Client: The target is a BrnT family toxin from Alphaproteobacteria, with this sequence: MEFEWDENKRLANIAKHGIDFRIAITVFLAPAALRRSDRNEERWITIGPVRHRLVAVVWTPRGEAKRIISARPARPDEREDYARHVGGHPVG

The starting design is a 72-residue minibinder: MSIEELKRKLRRAMRKLIKAVAAGDYEASEKYANAVEYYSELLEEKGVSEDTLFKIYVEMALYFAKYGPSDQ

A model of the two together, with the target as the first chain:
Amino acid sequence: MEFEWDENKRLANIAKHGIDFRIAITVFLAPAALRRSDRNEERWITIGPVRHRLVAVVWTPRGEAKRIISARPARPDEREDYARHVGGHPVG
Amino acid sequence: MSIEELKRKLRRAMRKLIKAVAAGDYEASEKYANAVEYYSELLEEKGVSEDTLFKIYVEMALYFAKYGPSDQ
């Protein structure tokens, strides 16, 4: 699976949220909740663990790649979605 | 609070955020990320565009890349 992003958006995300896209993509290596973000384009939110925190990674499909749009701490409702999806214990 | 004062507070919060992340202090980093969002929202309420905020975020990230936690 391949990833892409706008480099300026990666930099802005570090300054705004303290989360680097290069690290945020590890959310796709473990069980995660998925929801669609419907703003008149195909955009998805993957909610799952990144290092030691629940992170919401916003992305859109680009061929075989995922284009990363933003990565931020998960909101309370997104944490609830994650817990419901994985039963509260995301172990490998 | 003026736009200029809010921009100064935003930049200070971003500096603290990046330092907390570099130190592995994820509790502090969440606190400062919330502060960054708060000041960004106040700036938007005062009419500062998303494009202007984006430029500020990029500028600060480039600054921190130059003076990163292990750079001396």
């Amino acid at each position: 699976m391949e990833f892409e992003w706008d480099e300026n958006k990666r930099l802005a995300n570090i300054a705004k949220h303290g989360i680097d896209f290069r690290i945020a993509i590890t959310v796709f290596l473990a069980p995660a909740a998925l929801r669609r973000s419907d703003r008149n384009e195909e955009r998805w939110i993957t909610i799952g663990p990144v290092r030691h925190r629940l992170v919401a990674v916003v992305w859109t499909p680009r061929g075989e790649a995922k284009r990363i749009i933003s990565a931020r701490p998960a909101r309370p409702d997104e944490r609830e979605d994650y817990a419901r999806h994985v039963g509260g214990h995301p172990v490998g | 609070m003026s736009i200029e004062e809010l921009k100064r507070k935003l930049r200070r919060a971003m500096r603290k955020l990046i330092k907390a992340v570099a130190a592995g202090d994820y509790e502090a980093s969440e606190k400062y990320a919330n502060a960054v969002e708060y000041y960004s929202e106040l700036l938007e309420e005062k009419g500062v565009s998303e494009d202007t905020l984006f430029k500020i975020y990029v500028e600060m990230a480039l600054y921190f890349a130059k003076y990163g936690p292990s750079d001396q």

Where do they meet?

Consultant: The site is a helical stretch of the target from Asn8 to His17, plus loop residues Gly18, Arg51 and His52 and strand residue Arg53. The binder's first helix lies against target Ile14, Ala15, His17 and Gly18. Its second reaches Lys16, His52 and Arg53, and its third covers Asn8, Lys9, Leu11, Ala12 and Lys16. All structures and binding changes here are computational predictions, not experimental observations.

Client: What does A33Q do in the binder's second helix?

Consultant: It makes predicted binding much weaker. Binder Ala33 only grazes target Lys16 and His17, and with glutamine the candidate has no reliable bound position. There may be too little room for the longer side chain. The starting design remains the current lead.

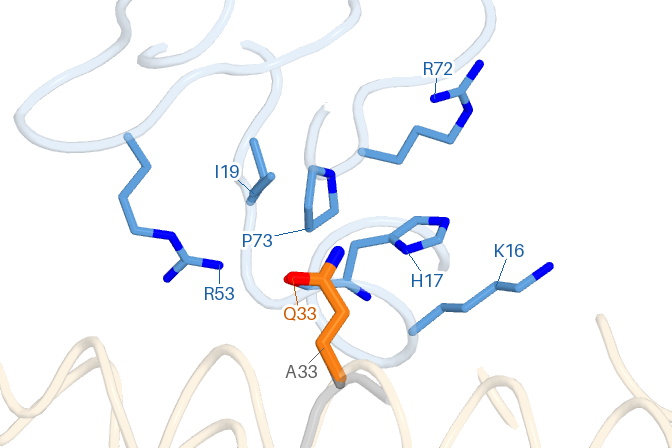
A33Q is overlaid on the earlier pose near target Lys16, His17 and Pro73, with the old side chain gray, the new one orange and target residues blue. These views use one predicted model apiece and draw its polar contacts as dashes; the description keeps to bonds found in a majority of the models.

Client: And Y57W, in the third helix?

Consultant: Predicted binding is again much weaker. Binder Tyr57 rests against target Ala12 and Lys16, whereas the tryptophan candidate cannot be placed with confidence. Its larger double ring may fit poorly against the target helix.

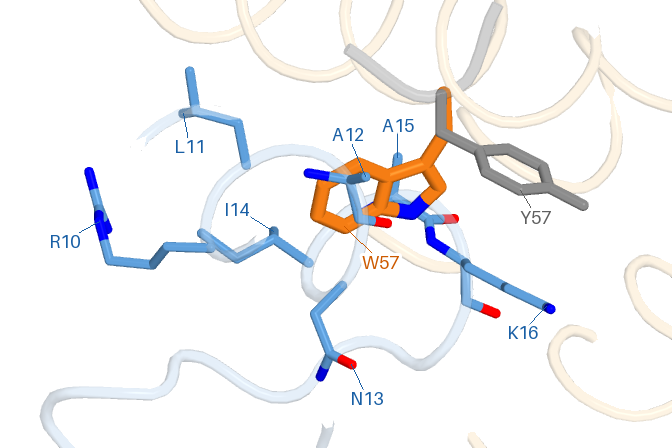
Y57W is overlaid on the earlier pose beside target Ala12, Ala15 and Lys16.

Client: What about Y26Q+S29R?

Consultant: The pair gives far weaker predicted binding. In the binder's second helix, Tyr26 contacts target His52 and Arg53, with a backbone hydrogen bond to the latter, and Ser29 also hydrogen-bonds to Arg53. No dependable complex emerges after the mutations. Losing the ring or bringing a positive charge near Arg53 could each be responsible.

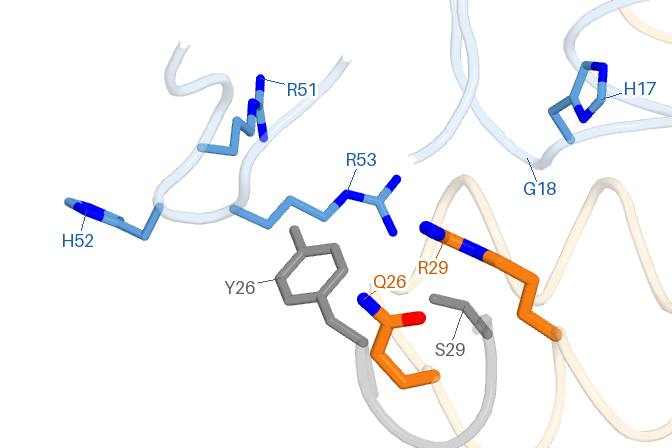
Y26Q+S29R is shown with target Arg51, His52 and Arg53.

Client: How does V58L fare?

Consultant: Predicted binding is stronger, and this candidate becomes the current lead. Leucine in the third helix touches target Asn8 and Leu11, as valine does, but its extra reach may make the fit closer. Elsewhere, binder Ile18 shifts from target Ile14 to Ala15, and binder Ser29 loses its hydrogen bond to target Arg53.

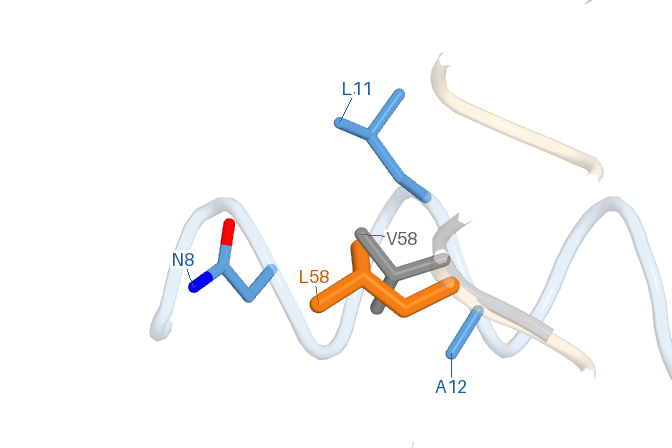
V58L is shown with target Asn8, Leu11 and Ala12.

Client: From there, what happens with Y26E+L58K?

Consultant: Predicted binding becomes much weaker. In the current lead, binder Tyr26 lies against target His52, and binder Leu58 against target Asn8 and Leu11. With both replaced by charged residues, the binder finds no convincing placement. Burying a charge is costly, which may explain this, though neither mutation can be singled out.

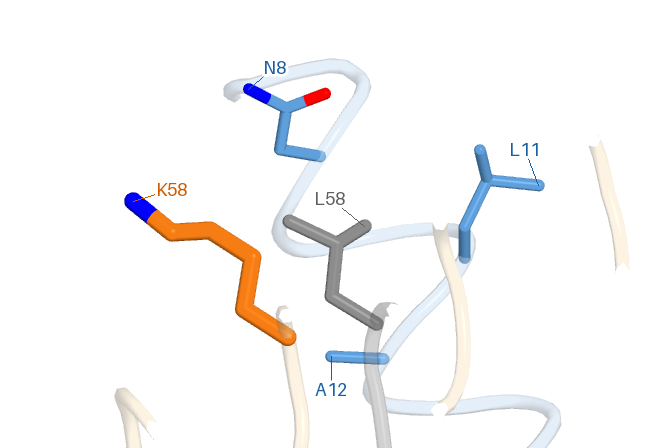
L58K is shown with target Asn8, Leu11 and Ala12.

Client: And F54S+Y57M, both in the third helix?

Consultant: That candidate is predicted to bind far more weakly. Binder Phe54 covers target Asn8, Lys9 and Ala12, and binder Tyr57 continues the cover over Ala12 and Lys16. The mutated complex is too uncertain to assign contacts. Small, polar serine and flexible methionine together probably cannot replace the broad surface of the rings.

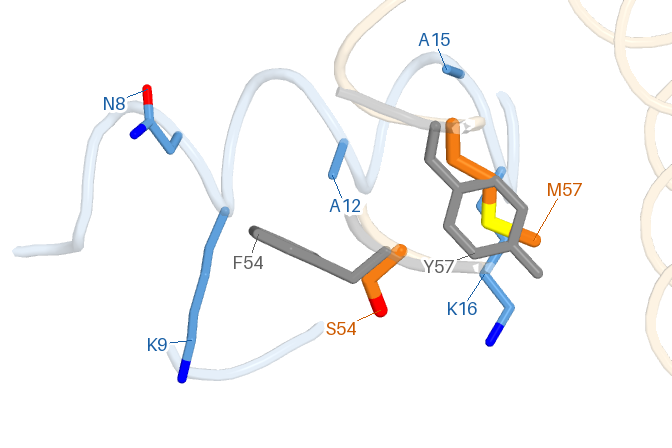
F54S+Y57M is overlaid on the earlier pose near target Asn8, Lys9, Ala12 and Lys16.

Client: What does L17N do in the first helix?

Consultant: It strengthens predicted binding and joins Leu58 in the current lead. Binder Leu17 leans on target His17 and Gly18, while asparagine instead hydrogen-bonds to the backbone of target Ile14 and Ala15. Carbonyls near the end of a helix often lack partners, so the amide plausibly caps the target helix. Binder Tyr26 also gains a hydrogen bond to target Arg51.

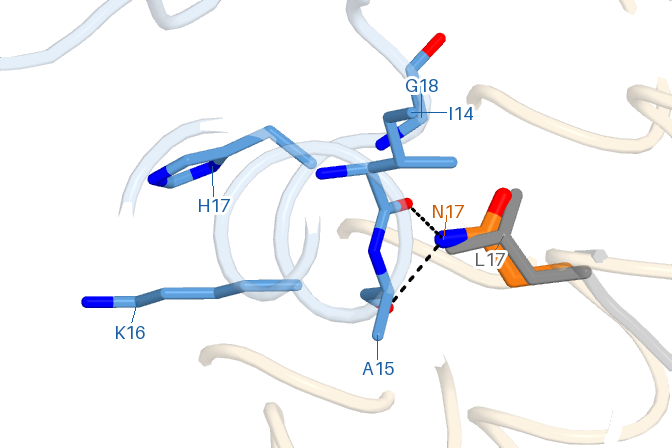
L17N is shown with target Ile14, Ala15, His17 and Gly18.

Client: How about Y26Q+L58Y?

Consultant: Much weaker binding is predicted, with no trustworthy bound arrangement. In the current lead, binder Tyr26 hydrogen-bonds to target Arg51 and sits against it and His52, while binder Leu58 meets target Asn8 and Leu11. Glutamine gives up the ring and tyrosine may crowd the leucine's space, but their effects cannot be separated.

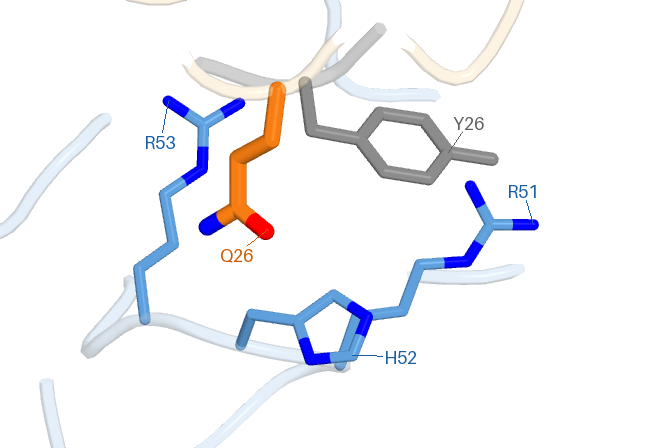
Y26Q is overlaid on the earlier pose beside target Arg51, His52 and Arg53.

Client: What does Y57W do now that the binder carries Asn17 and Leu58?

Consultant: Predicted binding is weaker than for the current lead, so Tyr57 stays. This time tryptophan does settle against target Ala12 and Lys16, the same partners as tyrosine. The contacts don't explain the loss, although excess bulk would fit both tryptophan candidates.

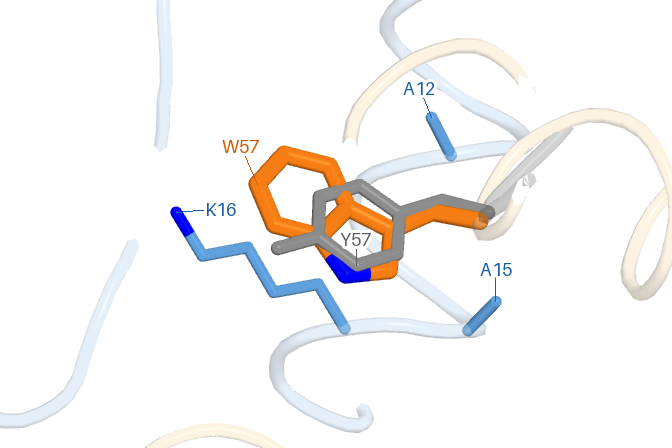
Y57W is shown with target Ala12, Ala15 and Lys16.

Client: And I18L?

Consultant: Stronger predicted binding makes this the current lead. In the first helix, binder Ile18 touches target Ala15, whereas leucine reaches both target Ile14 and Ala15. The side chains are the same size, so branching farther from the backbone probably suits this nonpolar patch better.

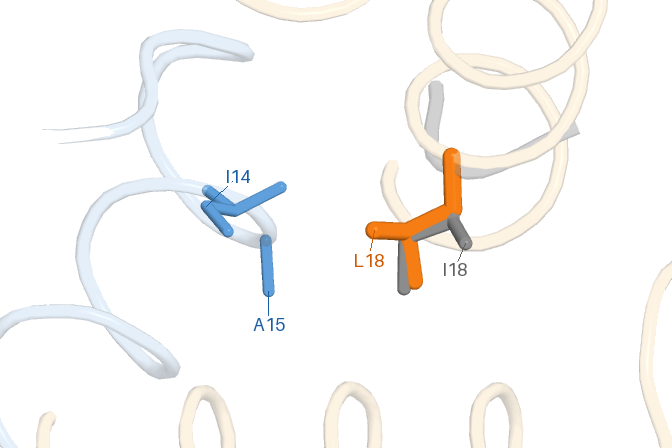
I18L is shown with target Ile14 and Ala15.

Client: What comes of A33D?

Consultant: Predicted binding is weaker, and alanine stays. Binder Ala33 now rests on target His17. Aspartate keeps that contact, adds a hydrogen bond to it and reaches target Pro73. Binder Tyr26 and Ser29 also pick up target Arg53, and binder Met60 meets target Ala15. However, binder Asn17 loses its hydrogen bonds to the target backbone, and Tyr26 loses its bond to target Arg51. The new contacts seem to be worth less than those they displace.

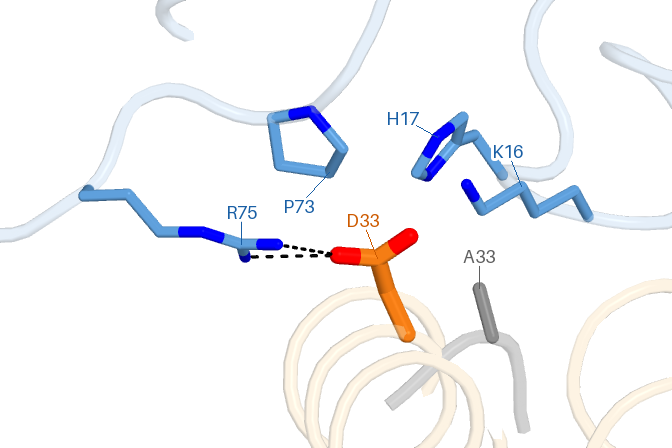
A33D is shown with target Lys16, His17, Pro73 and Arg75.

Client: What about M14I+Y57F?

Consultant: Together they give stronger predicted binding, and both enter the current lead. Binder residue 14, in the first helix, still touches target Ala15, and binder residue 57 still touches target Ala12 and Lys16, so the contacts offer no clear explanation. Isoleucine is less flexible than methionine, and phenylalanine has no hydroxyl to accommodate. Either or both might help.

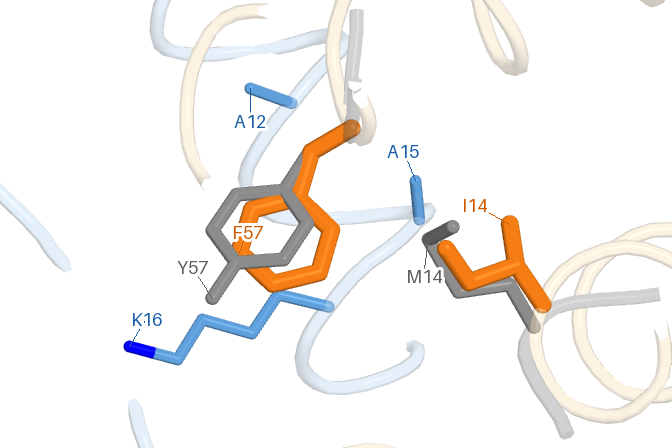
M14I+Y57F is shown with target Ala12, Ala15 and Lys16.

Client: How does L58H compare?

Consultant: It weakens predicted binding, so leucine is kept. In the current lead, binder Leu58 contacts target Asn8. Histidine touches both Asn8 and Leu11 and hydrogen-bonds to Asn8, while binder Phe57 gains target Ala15. The cost of partly burying a polar ring may outweigh those additions.

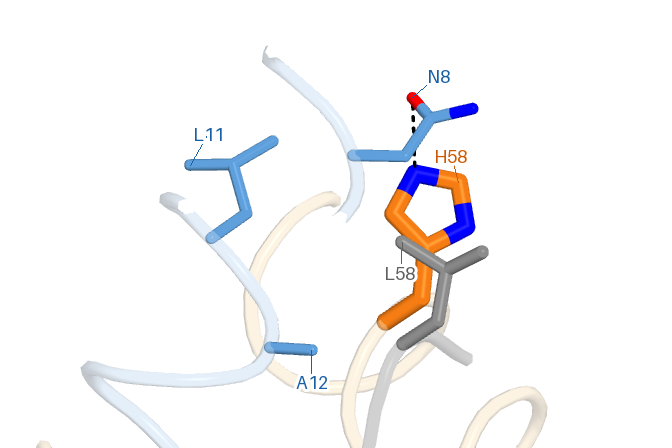
L58H is shown with target Asn8, Leu11 and Ala12.

Client: And S40E, in the second helix?

Consultant: Predicted binding is far weaker. Binder Ser40 has no consistent contact with the target, yet the glutamate candidate lacks a credible docked position. The contacts leave this unexplained, though a longer, charged side chain may disturb its neighbours.

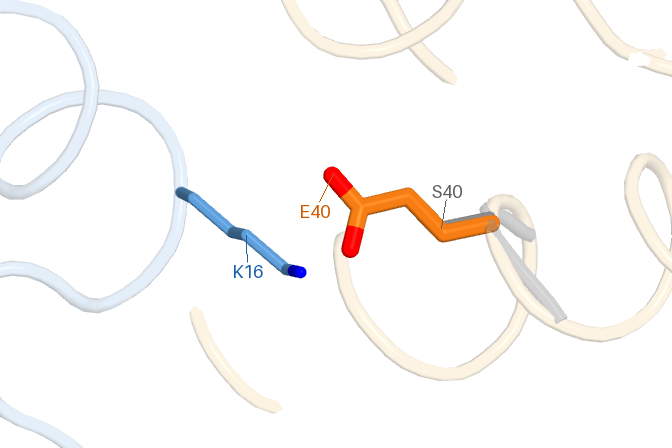
S40E is overlaid on the earlier pose near target Lys16.

Client: What happens with L18Y?

Consultant: This candidate has much weaker predicted binding. Binder Leu18 fits against target Ile14 and Ala15, but with tyrosine the binder's placement becomes uncertain. The long, rigid ring is probably too large for that patch.

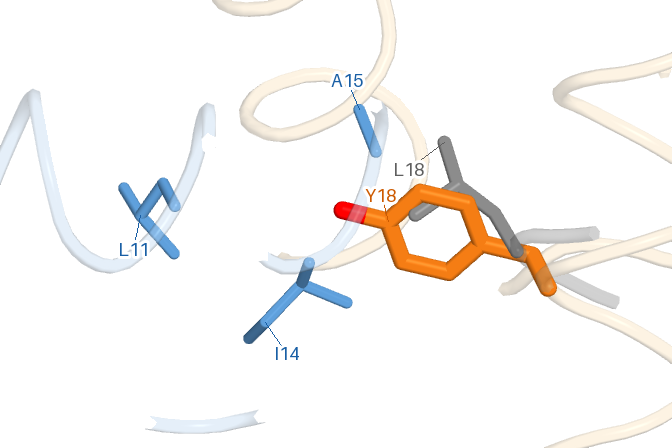
L18Y is shown with target Leu11, Ile14 and Ala15.

Client: What does E30R do?

Consultant: Predicted binding is essentially unchanged, and the current lead keeps glutamate. Binder Glu30, in the second helix, lies against target Arg53 and forms a salt bridge with it. Arginine keeps the contact but puts like charges close together. The salt bridge therefore seems to contribute little, perhaps because water screens the charges.

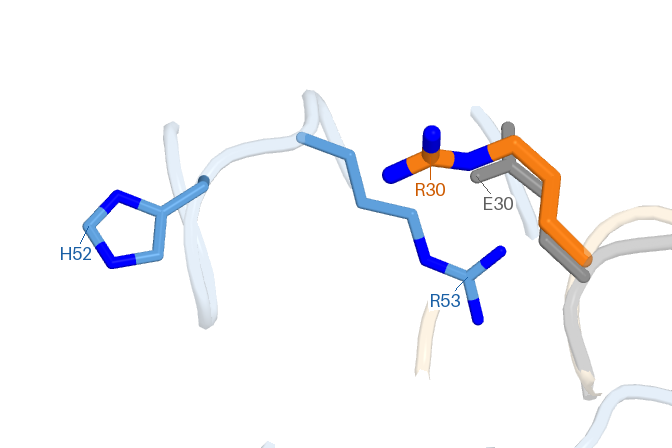
E30R is shown with target His52 and Arg53.

Client: And V36M+F54W?

Consultant: Predicted binding turns much weaker. Binder Val36, in the second helix, touches target Lys16, and binder Phe54 covers target Lys9 and Ala12. With both enlarged, no well-defined complex is predicted. Crowding is plausible, but it could arise at either position.

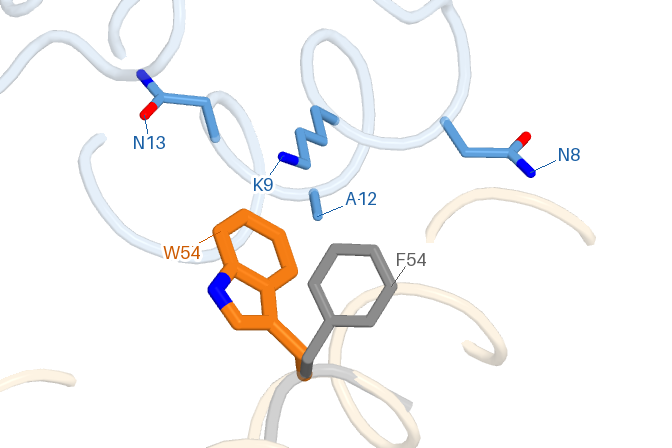
F54W is overlaid on the earlier pose beside target Asn8, Lys9, Ala12 and Asn13.

Client: Which design is best overall?

Consultant: The one carrying M14I+L17N+I18L+Y57F+V58L. Its predicted binding is much stronger than the starting design's, and its interface is modelled with confidence. Its sequence is: MSIEELKRKLRRAIRKNLKAVAAGDYEASEKYANAVEYYSELLEEKGVSEDTLFKIFLEMALYFAKYGPSDQ

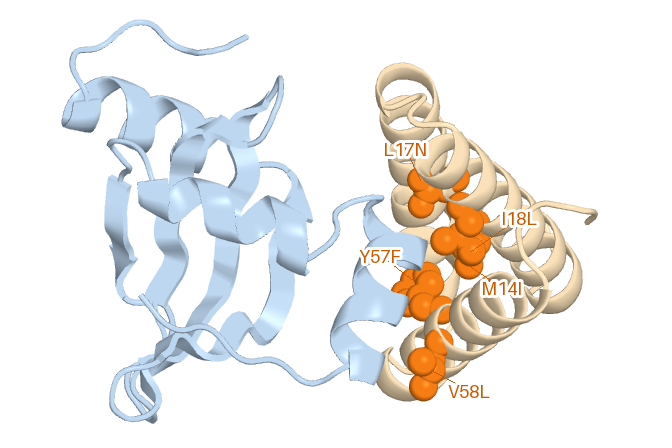
The whole final complex is shown with the target pale blue, the binder pale orange and side chains that differ from the start as orange spheres.

Client: So what does this target want from a binder?

Consultant: The predictions favor closely fitted nonpolar side chains along the target helix, with a polar contact at its end. In the binder's first helix, that means Asn17 hydrogen-bonding to the backbone of target Ile14 and Ala15. Around it sit aliphatic residues: binder Ile14 on target Ala15, Leu18 on target Ile14 and Ala15, and Val21 on target Gly18.

In the third helix, they favor single aromatic rings, with Phe54 over target Lys9 and Ala12 and Phe57 over target Ala12 and Lys16, although the evidence for phenylalanine comes from paired mutations. Leucine is preferred at binder position 58, beside target Asn8, while binder Ala61 and Leu62 cover target Leu11.

In the second helix, the favored design keeps a small Ala33 against target His17, Val36 against target Lys16, and Tyr26 hydrogen-bonded to target Arg51, though the last two are never mutated alone. Either charge appears acceptable at binder position 30.

The predictions argue against tryptophan at binder position 57, tyrosine at 18, glutamine or aspartate at 33, glutamate at 40 and histidine at 58. They also caution against adding a hydrogen bond for its own sake, since it can come with poorer nonpolar packing or the loss of better-placed bonds elsewhere.